A valine on a helix of the target, the flowering-plant Protein RADIALIS-like 4, lay at the centre of the site, flanked by a leucine and an isoleucine and bordered by acidic side chains. All structures and binding changes described here were computed, and none was checked by measurement.

Target sequence: MASSSMSTSSWTAREDKQFEMALAKFDKDTPDRWQKIARAVGGKSTEEVKRHYELLLRDVNDIESGRYPQPRYRNTN

Starting minibinder, 84 residues: ELLSSEERIKYIDFILSFADALKSVSSPRQKIILRALKRRAERLKELVEENKGDEELREKILDRVKRFAKSIFEFIISILKELQ

In silico complex, binder last:
Amino acid sequence: MASSSMSTSSWTAREDKQFEMALAKFDKDTPDRWQKIARAVGGKSTEEVKRHYELLLRDVNDIESGRYPQPRYRNTN
Amino acid sequence: ELLSSEERIKYIDFILSFADALKSVSSPRQKIILRALKRRAERLKELVEENKGDEELREKILDRVKRFAKSIFEFIISILKELQ
């Protein structure tokens, strides 16, 4: 089942901009933080914004550990 | 040659300043990542100061600072490549 296979990759540029702004604005770990962020983004649930952030943190963790994704051996394009 | 403790701190500070300069041309996702990386880099620098009495541990933390700075720089390079 591909129930969530495209949800994180189907964020529009507008939604990502709103997410970035909301994340910076609501930067305290309050009980309603993710509800506020979801409301600011519009069109995404609380769970979708939490997942979006968790995937971004995975990238941050990889960079911090020196595991930043390597480019494939693709020097031609 | 090996970088002194001060040189390693100056290195990550330079990289973070470069990241700040790139925020205006970074995507929203890249901005979030850069902010998180900066926050973590600053916590590592605090750990260096908190452990100034333990030379061995302080040196290990400084090695992590240097490696982290290199990783942030490589991410910055990836941002610049996307602008072309």

The binder's second helix made most of the starting interface. Its Ile32, Ile33, Ala36 and Leu37 covered a nonpolar patch that included target Leu56, Val60 and Ile63, while its Arg35 and Arg40 formed salt bridges with target Glu20 and Glu64, respectively. From the third helix, binder Phe68, Ser71 and Phe75 met the area around target Ile63, Glu64 and Tyr68. Each design was made from and compared with the best one so far, called the reference.

## Design 1: I12L/K31R/I33A

Introducing I12L/K31R/I33A gave a large decline in predicted binding. In the reference, binder Ile33 rested on target Leu56 and Val60, binder Lys31 lay against target Glu20, and binder Ile12 had no lasting contact. The variant could not be placed reliably. Cutting isoleucine back to a methyl group plausibly removed central packing, although that mutation was not tested alone.

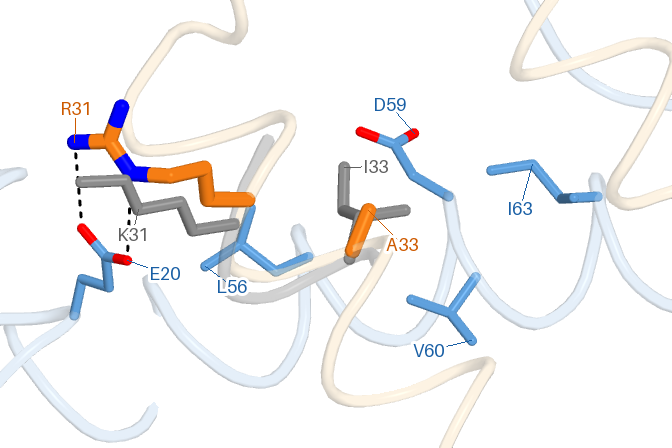
I33A and K31R near target Glu20, Leu56 and Val60, with old side chains in gray, new ones in orange and target residues in blue. Dashes in these pictures mark polar contacts in a single prediction; only those that persist from model to model count as bonds in the text.

## Design 2: L37A/F75Y

The L37A/F75Y variant was predicted to bind the target worse. Binder Leu37 had covered target Val60 and Ile63, whereas alanine only grazed Val60. Binder Tyr75 kept the phenylalanine's contacts with target Ile63 and Tyr68 and added Pro69. Other contacts came and went, but poorer coverage of the nonpolar patch seemed the likelier cost.

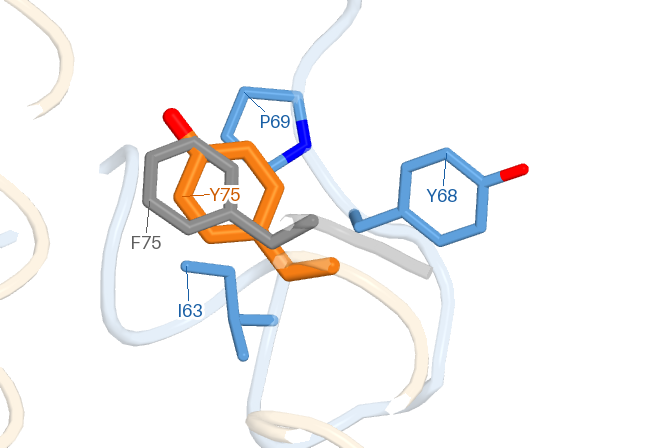
F75Y beside target Ile63, Tyr68 and Pro69.

## Design 3: R29Y/I32M/F75Y

With R29Y/I32M/F75Y, predicted binding went up, and all three mutations were carried into the new reference. Binder Arg29 had lain against target Asp16 and Leu56; tyrosine met His52 and Leu56 and hydrogen-bonded to Asp59. Binder Met32 retained target Phe19, Glu20 and Leu56 but not Leu23, and binder Tyr75 touched only target Ile63. A ring tipped with a hydroxyl may suit position 29, where nonpolar and acidic surfaces meet, but its share of the gain was not isolated.

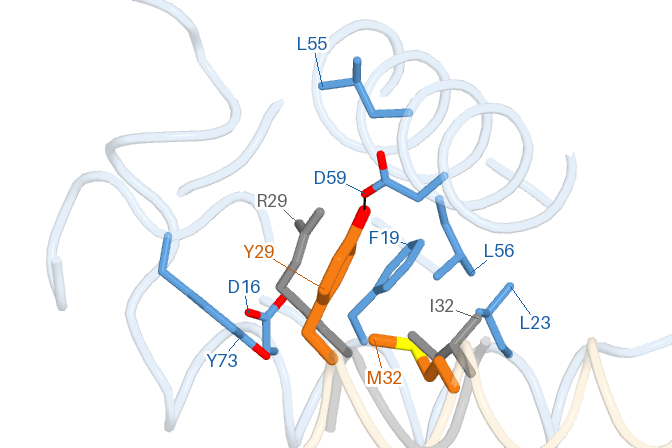
R29Y and I32M among target Asp16, Phe19, Leu23, Leu56 and Asp59.

## Design 4: Y29E/R35P/S71K

Assessed with Y29E/R35P/S71K, the binder fell far below the reference in predicted binding. No dependable complex emerged. The replaced residues had each made a polar link to the target: Tyr29 to Asp59, Arg35 to Glu20, and Ser71 to the Ile63 backbone. Glutamate may have been repelled by the acidic surface, and proline may have distorted the main binding helix.

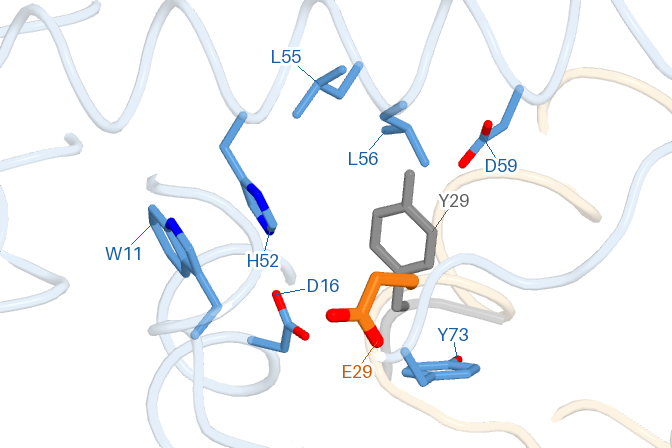
Y29E laid onto the reference pose, near target Asp16, His52, Leu56 and Asp59.

## Design 5: Y29F/I33Q

Introducing Y29F/I33Q lowered predicted binding. Binder Phe29 still lay on target His52 and Leu56, adding Asp16 and Leu55, but had no hydroxyl for Asp59. Binder Gln33 bonded to that aspartate instead, at the price of putting an amide on the nonpolar patch, and binder Ser71 lost its hold on target Ile63. Either mutation could have been responsible.

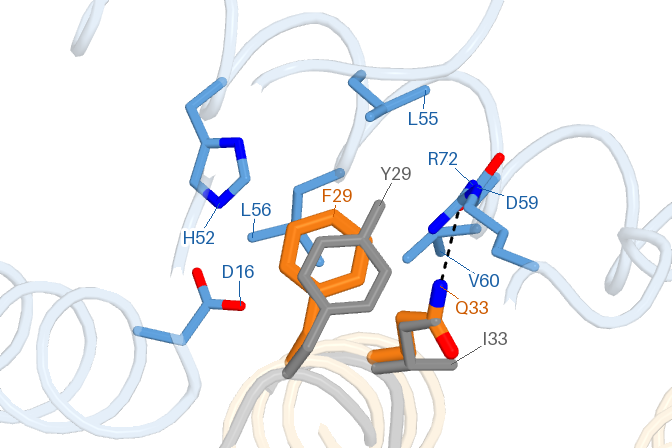
Y29F and I33Q against target His52, Leu56, Asp59 and Val60.

## Design 6: I33M/S78G

The I33M/S78G variant was predicted to bind far worse. Binder Met33 kept the isoleucine's partners, target Leu56 and Val60, and also reached Asp59 and Ile63, while binder Tyr29 left target His52. Binder position 78 had no regular contact before or after. These contacts did not explain so large a drop; glycine may have destabilized the third helix.

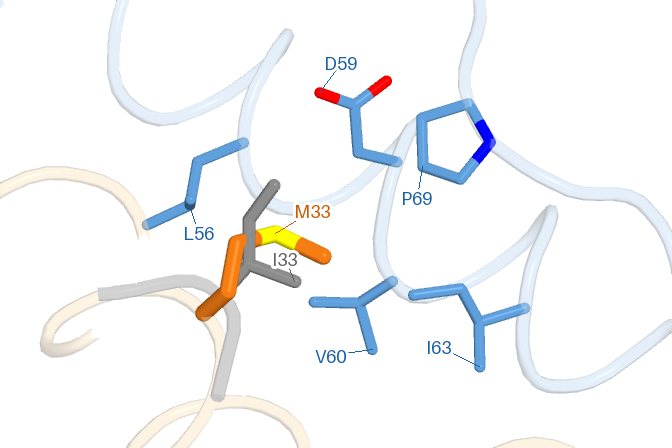
I33M over target Leu56, Asp59, Val60 and Ile63.

## Design 7: P28I/E82D

With P28I/E82D, predicted binding went down sharply, and the binder's placement became uncertain. Binder Pro28 had sat against target Asp16 and Lys17, whereas binder Glu82 only brushed target Pro71. Proline often fits well in a helix's first turn, so replacing it may have disturbed both the local shape and the fit.

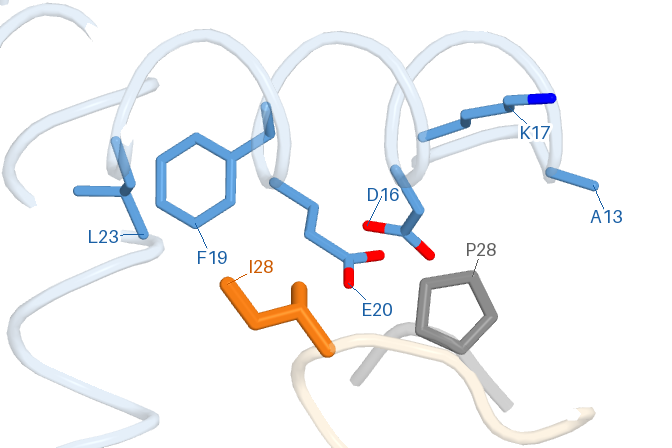
P28I near target Ala13, Asp16, Lys17 and Glu20.

## Design 8: R40Y/E74Q

Carrying R40Y/E74Q, the binder greatly underperformed the reference in the prediction. Binder Arg40 had lain across target Val60, hydrogen-bonded to Asn61 and paired with Glu64. Tyrosine merely leaned on that glutamate. Binder Gln74 met target Tyr68 more fully than its predecessor had, which apparently could not offset the lost polar links.

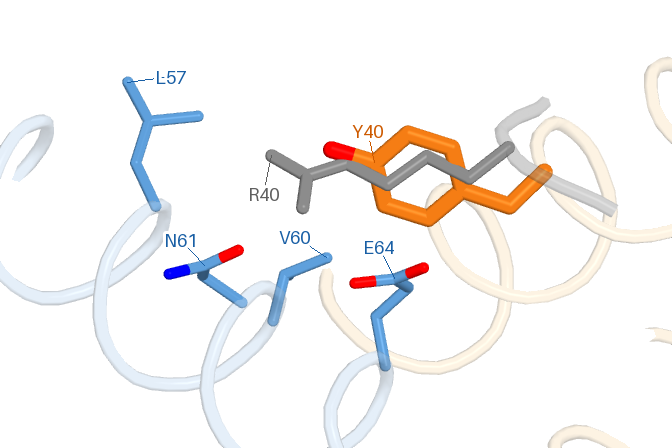
R40Y facing target Leu57, Val60, Asn61 and Glu64.

## Design 9: S27K/Q30F/E74S

Introducing S27K/Q30F/E74S brought a steep decline in computed binding. Lys27, in a binder loop, gained a contact with target Tyr73, but binder Phe30 and Ser74 found no consistent partner. Binder Ile33 came off target Val60, and binder Ser71 stopped packing against target Ile63. Peripheral contact seemed to have been gained at the expense of the central patch.

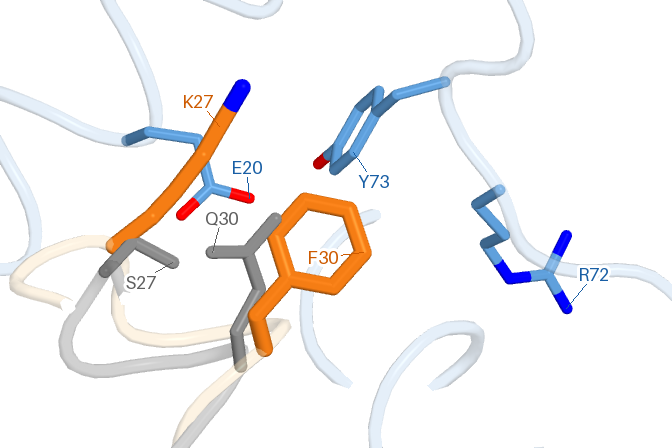
S27K and Q30F near target Glu20, Arg72 and Tyr73, with the old binder laid onto the new pose.

## Design 10: Q30H/R35V

The Q30H/R35V variant was predicted to bind about as well as the reference and was not kept. Neither residue at binder position 30 engaged the target steadily. Binder Val35 gave up the arginine's salt bridge to target Glu20, but binder Lys31 formed one in its place. This suggested that either position could supply the positive charge.

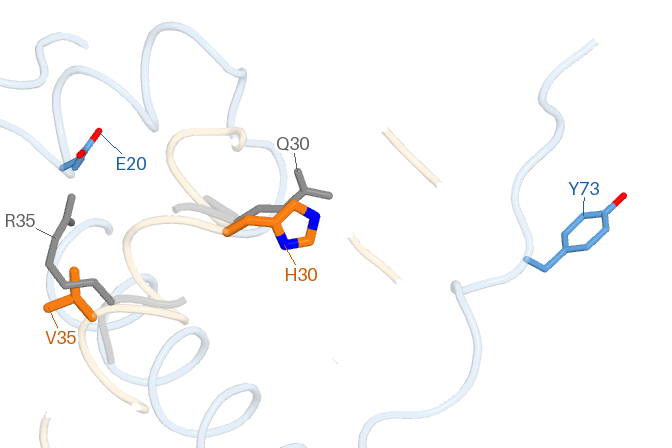
R35V and Q30H with target Glu20 and Tyr73.

## Design 11: F68R/E82F

With F68R/E82F, predicted binding stayed put, and so did the reference. Binder Arg68 kept the phenylalanine's contact with target Glu64 and added a salt bridge, while binder Phe82 settled on target Pro71. The hydrogen bond from binder Ser71 moved from the backbone of target Ile63 to that of Glu64. The extra charge may have added little because binder Arg40 already paired with this glutamate.

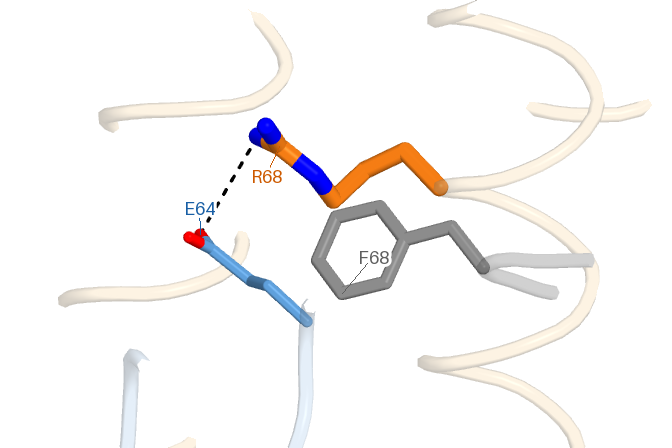
F68R beside target Glu64.

## Design 12: E74Q/Y75Q

Assessed with E74Q/Y75Q, the binder was predicted to do far worse than the reference, and no trustworthy pose was found. Binder Tyr75 had covered target Ile63, while binder Glu74 hardly reached target Tyr68. Trading the aromatic ring for a flexible amide probably weakened that cover. However, E74Q also appeared in design 8, so a cost of its own remained possible.

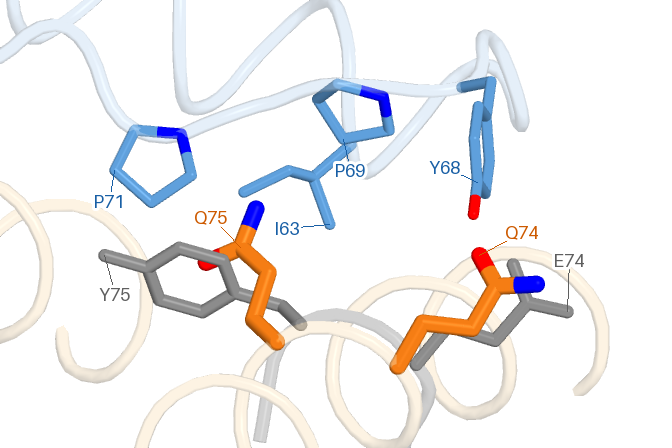
Y75Q and E74Q laid onto the reference pose, near target Ile63, Tyr68, Pro69 and Pro71.

## Design 13: L37I/R40K

Introducing L37I/R40K produced a large fall in predicted binding. Binder Ile37 touched target Ile63 as the leucine had. Binder Lys40 preserved the contact with target Val60 and the salt bridge to Glu64, but not the hydrogen bond to Asn61. Arginine's broad guanidinium group spans two partners more easily than lysine's amine, so charge alone may have been insufficient. Isoleucine's different branching could also have contributed.

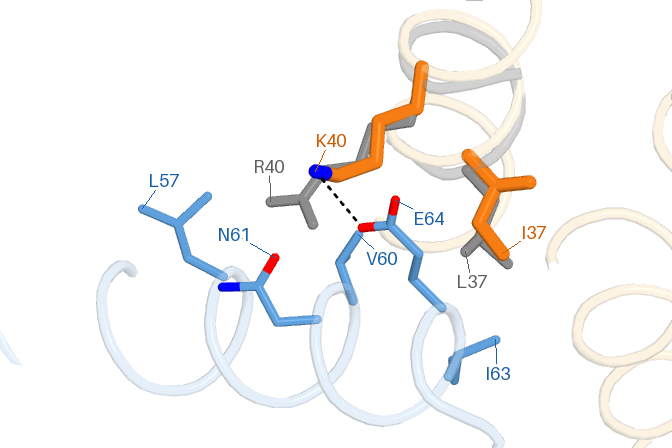
R40K and L37I against target Val60, Asn61, Ile63 and Glu64.

## Design 14: Y29I/Q30R/S78N

The Y29I/Q30R/S78N variant was predicted to bind much worse and had no well-defined position on the target. Of the replaced binder residues, only Tyr29 had made stable contacts, with target His52, Leu56 and Asp59. Isoleucine offers neither a flat ring nor a hydroxyl, which made Y29I the most plausible cause.

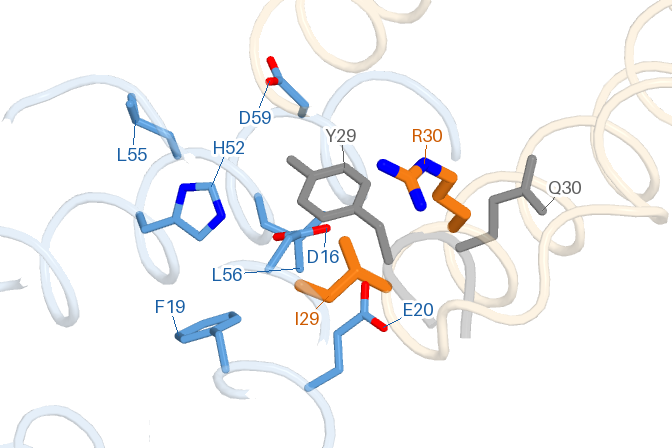
Y29I and Q30R near target Asp16, His52, Leu56 and Asp59.

## Design 15: K31H/R40A/E82D

With K31H/R40A/E82D, expected binding dropped steeply, and the complex could not be modelled with confidence. Alanine could not reproduce the bonds from binder Arg40 to target Asn61 and Glu64, a likely source of the loss. The other mutations may have added to it, since binder Lys31 had rested on target Glu20 and binder Glu82 had skimmed target Pro71.

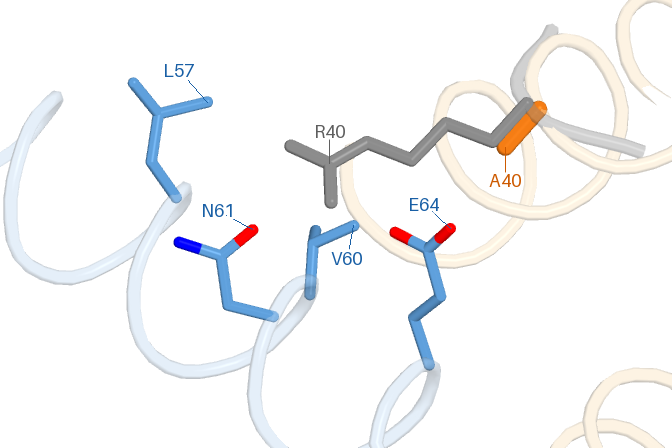
R40A laid onto the reference pose, opposite target Val60, Asn61 and Glu64.

## Design 16: S4T/I33A/K81A

Carrying S4T/I33A/K81A, the binder fell far short of the reference in computed binding. Binder positions 4 and 81 had no persistent contacts in either design. Binder Ala33 lost the isoleucine's packing against target Leu56 and Val60 and, in a shifted pose, only grazed Ile63 and Tyr68. Together with design 1, this suggested that the bulk of Ile33 helped to seat the binder.

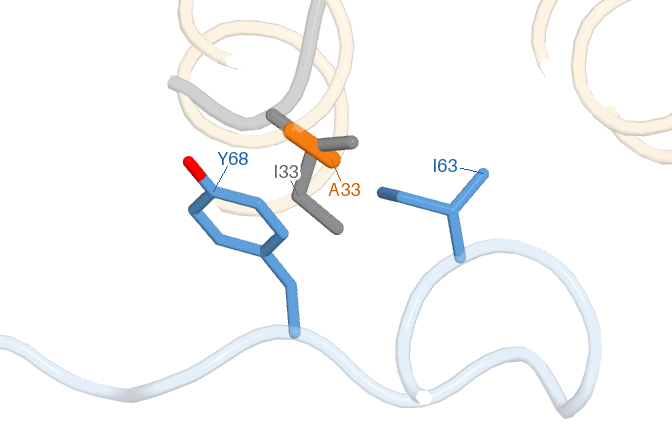
I33A near target Ile63 and Tyr68, with the old binder laid onto the new pose.

## Design 17: K31R/A36I

Introducing K31R/A36I improved predicted binding, and this design became the reference. Binder Ala36 had touched only target Val60, whereas isoleucine spread over Leu56, Leu57 and Val60, plausibly filling spare room on the patch. Binder Arg31 added a salt bridge to the lysine's contact with target Glu20, despite lying near the like charge of target Lys17. Either mutation could have helped, and the result made K31R an unlikely main cause of the decline in design 1.

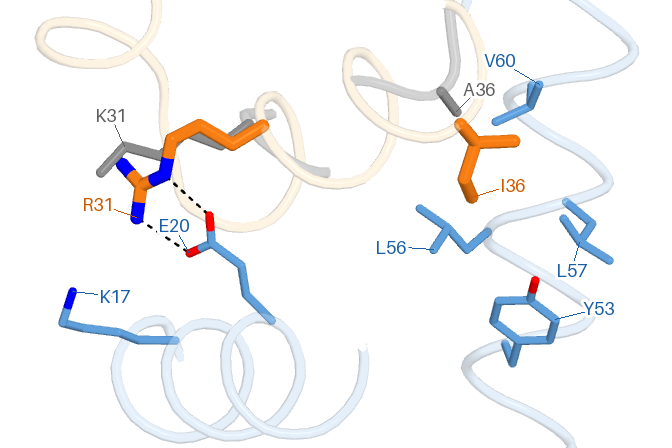
A36I and K31R among target Lys17, Glu20, Leu56, Leu57 and Val60.

## Design 18: R31E/R40L/E82L

The R31E/R40L/E82L variant was predicted to bind far worse, with no reliable bound arrangement. Binder Arg31 and Arg40 had paired with target Glu20 and Glu64, while binder Glu82 had no steady partner. Reversing one positive charge and removing the other probably spoiled the match to both acidic ends of the site.

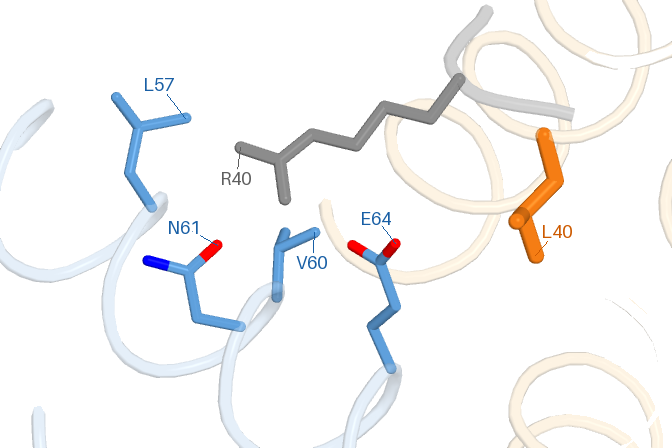
R40L laid onto the reference pose, near target Leu57, Val60, Asn61 and Glu64.

## What the target wants from a binder

Design 17 was the best overall. It carried R29Y/K31R/I32M/A36I/F75Y and was predicted to bind far better than the start, with a confidently modelled interface.

Final sequence: ELLSSEERIKYIDFILSFADALKSVSSPYQRMILRILKRRAERLKELVEENKGDEELREKILDRVKRFAKSIFEYIISILKELQ

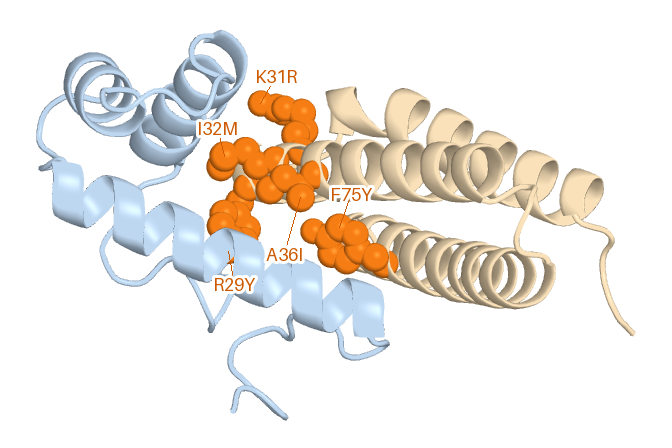
The whole final complex, with the target in pale blue, the binder in pale orange and side chains that differ from the start as orange spheres.

Because mutations always came in groups, preferences at single positions remained inferences. The predictions favored a helix that laid substantial aliphatic side chains, binder Ile33, Ile36 and Leu37, across target Leu56, Leu57, Val60 and Ile63. A nonpolar residue at binder position 32 extended this face to target Phe19 and Leu23, an aromatic one at binder position 75 covered target Ile63, and binder Pro28 fitted against target Asp16 and Lys17.

Around that core, the predictions favored partners for the target's acids: binder Tyr29 for Asp59, a positive side chain at binder position 31 or 35 for Glu20, and binder Arg40 for both Glu64 and nearby Asn61. In the final model, binder Arg64 also paired with target Glu64, and binder Ser71 bonded to the backbone of target Ile63.

The predictions disfavored designs that shrank binder position 33 or 37, replaced Pro28, Tyr29 or Arg40, set acidic residues against the acidic border, or put proline or glycine within a helix. Even conservative exchanges such as I33M and R40K accompanied large predicted losses, and added contacts at the edge of the site did not appear to make up for a disturbed centre.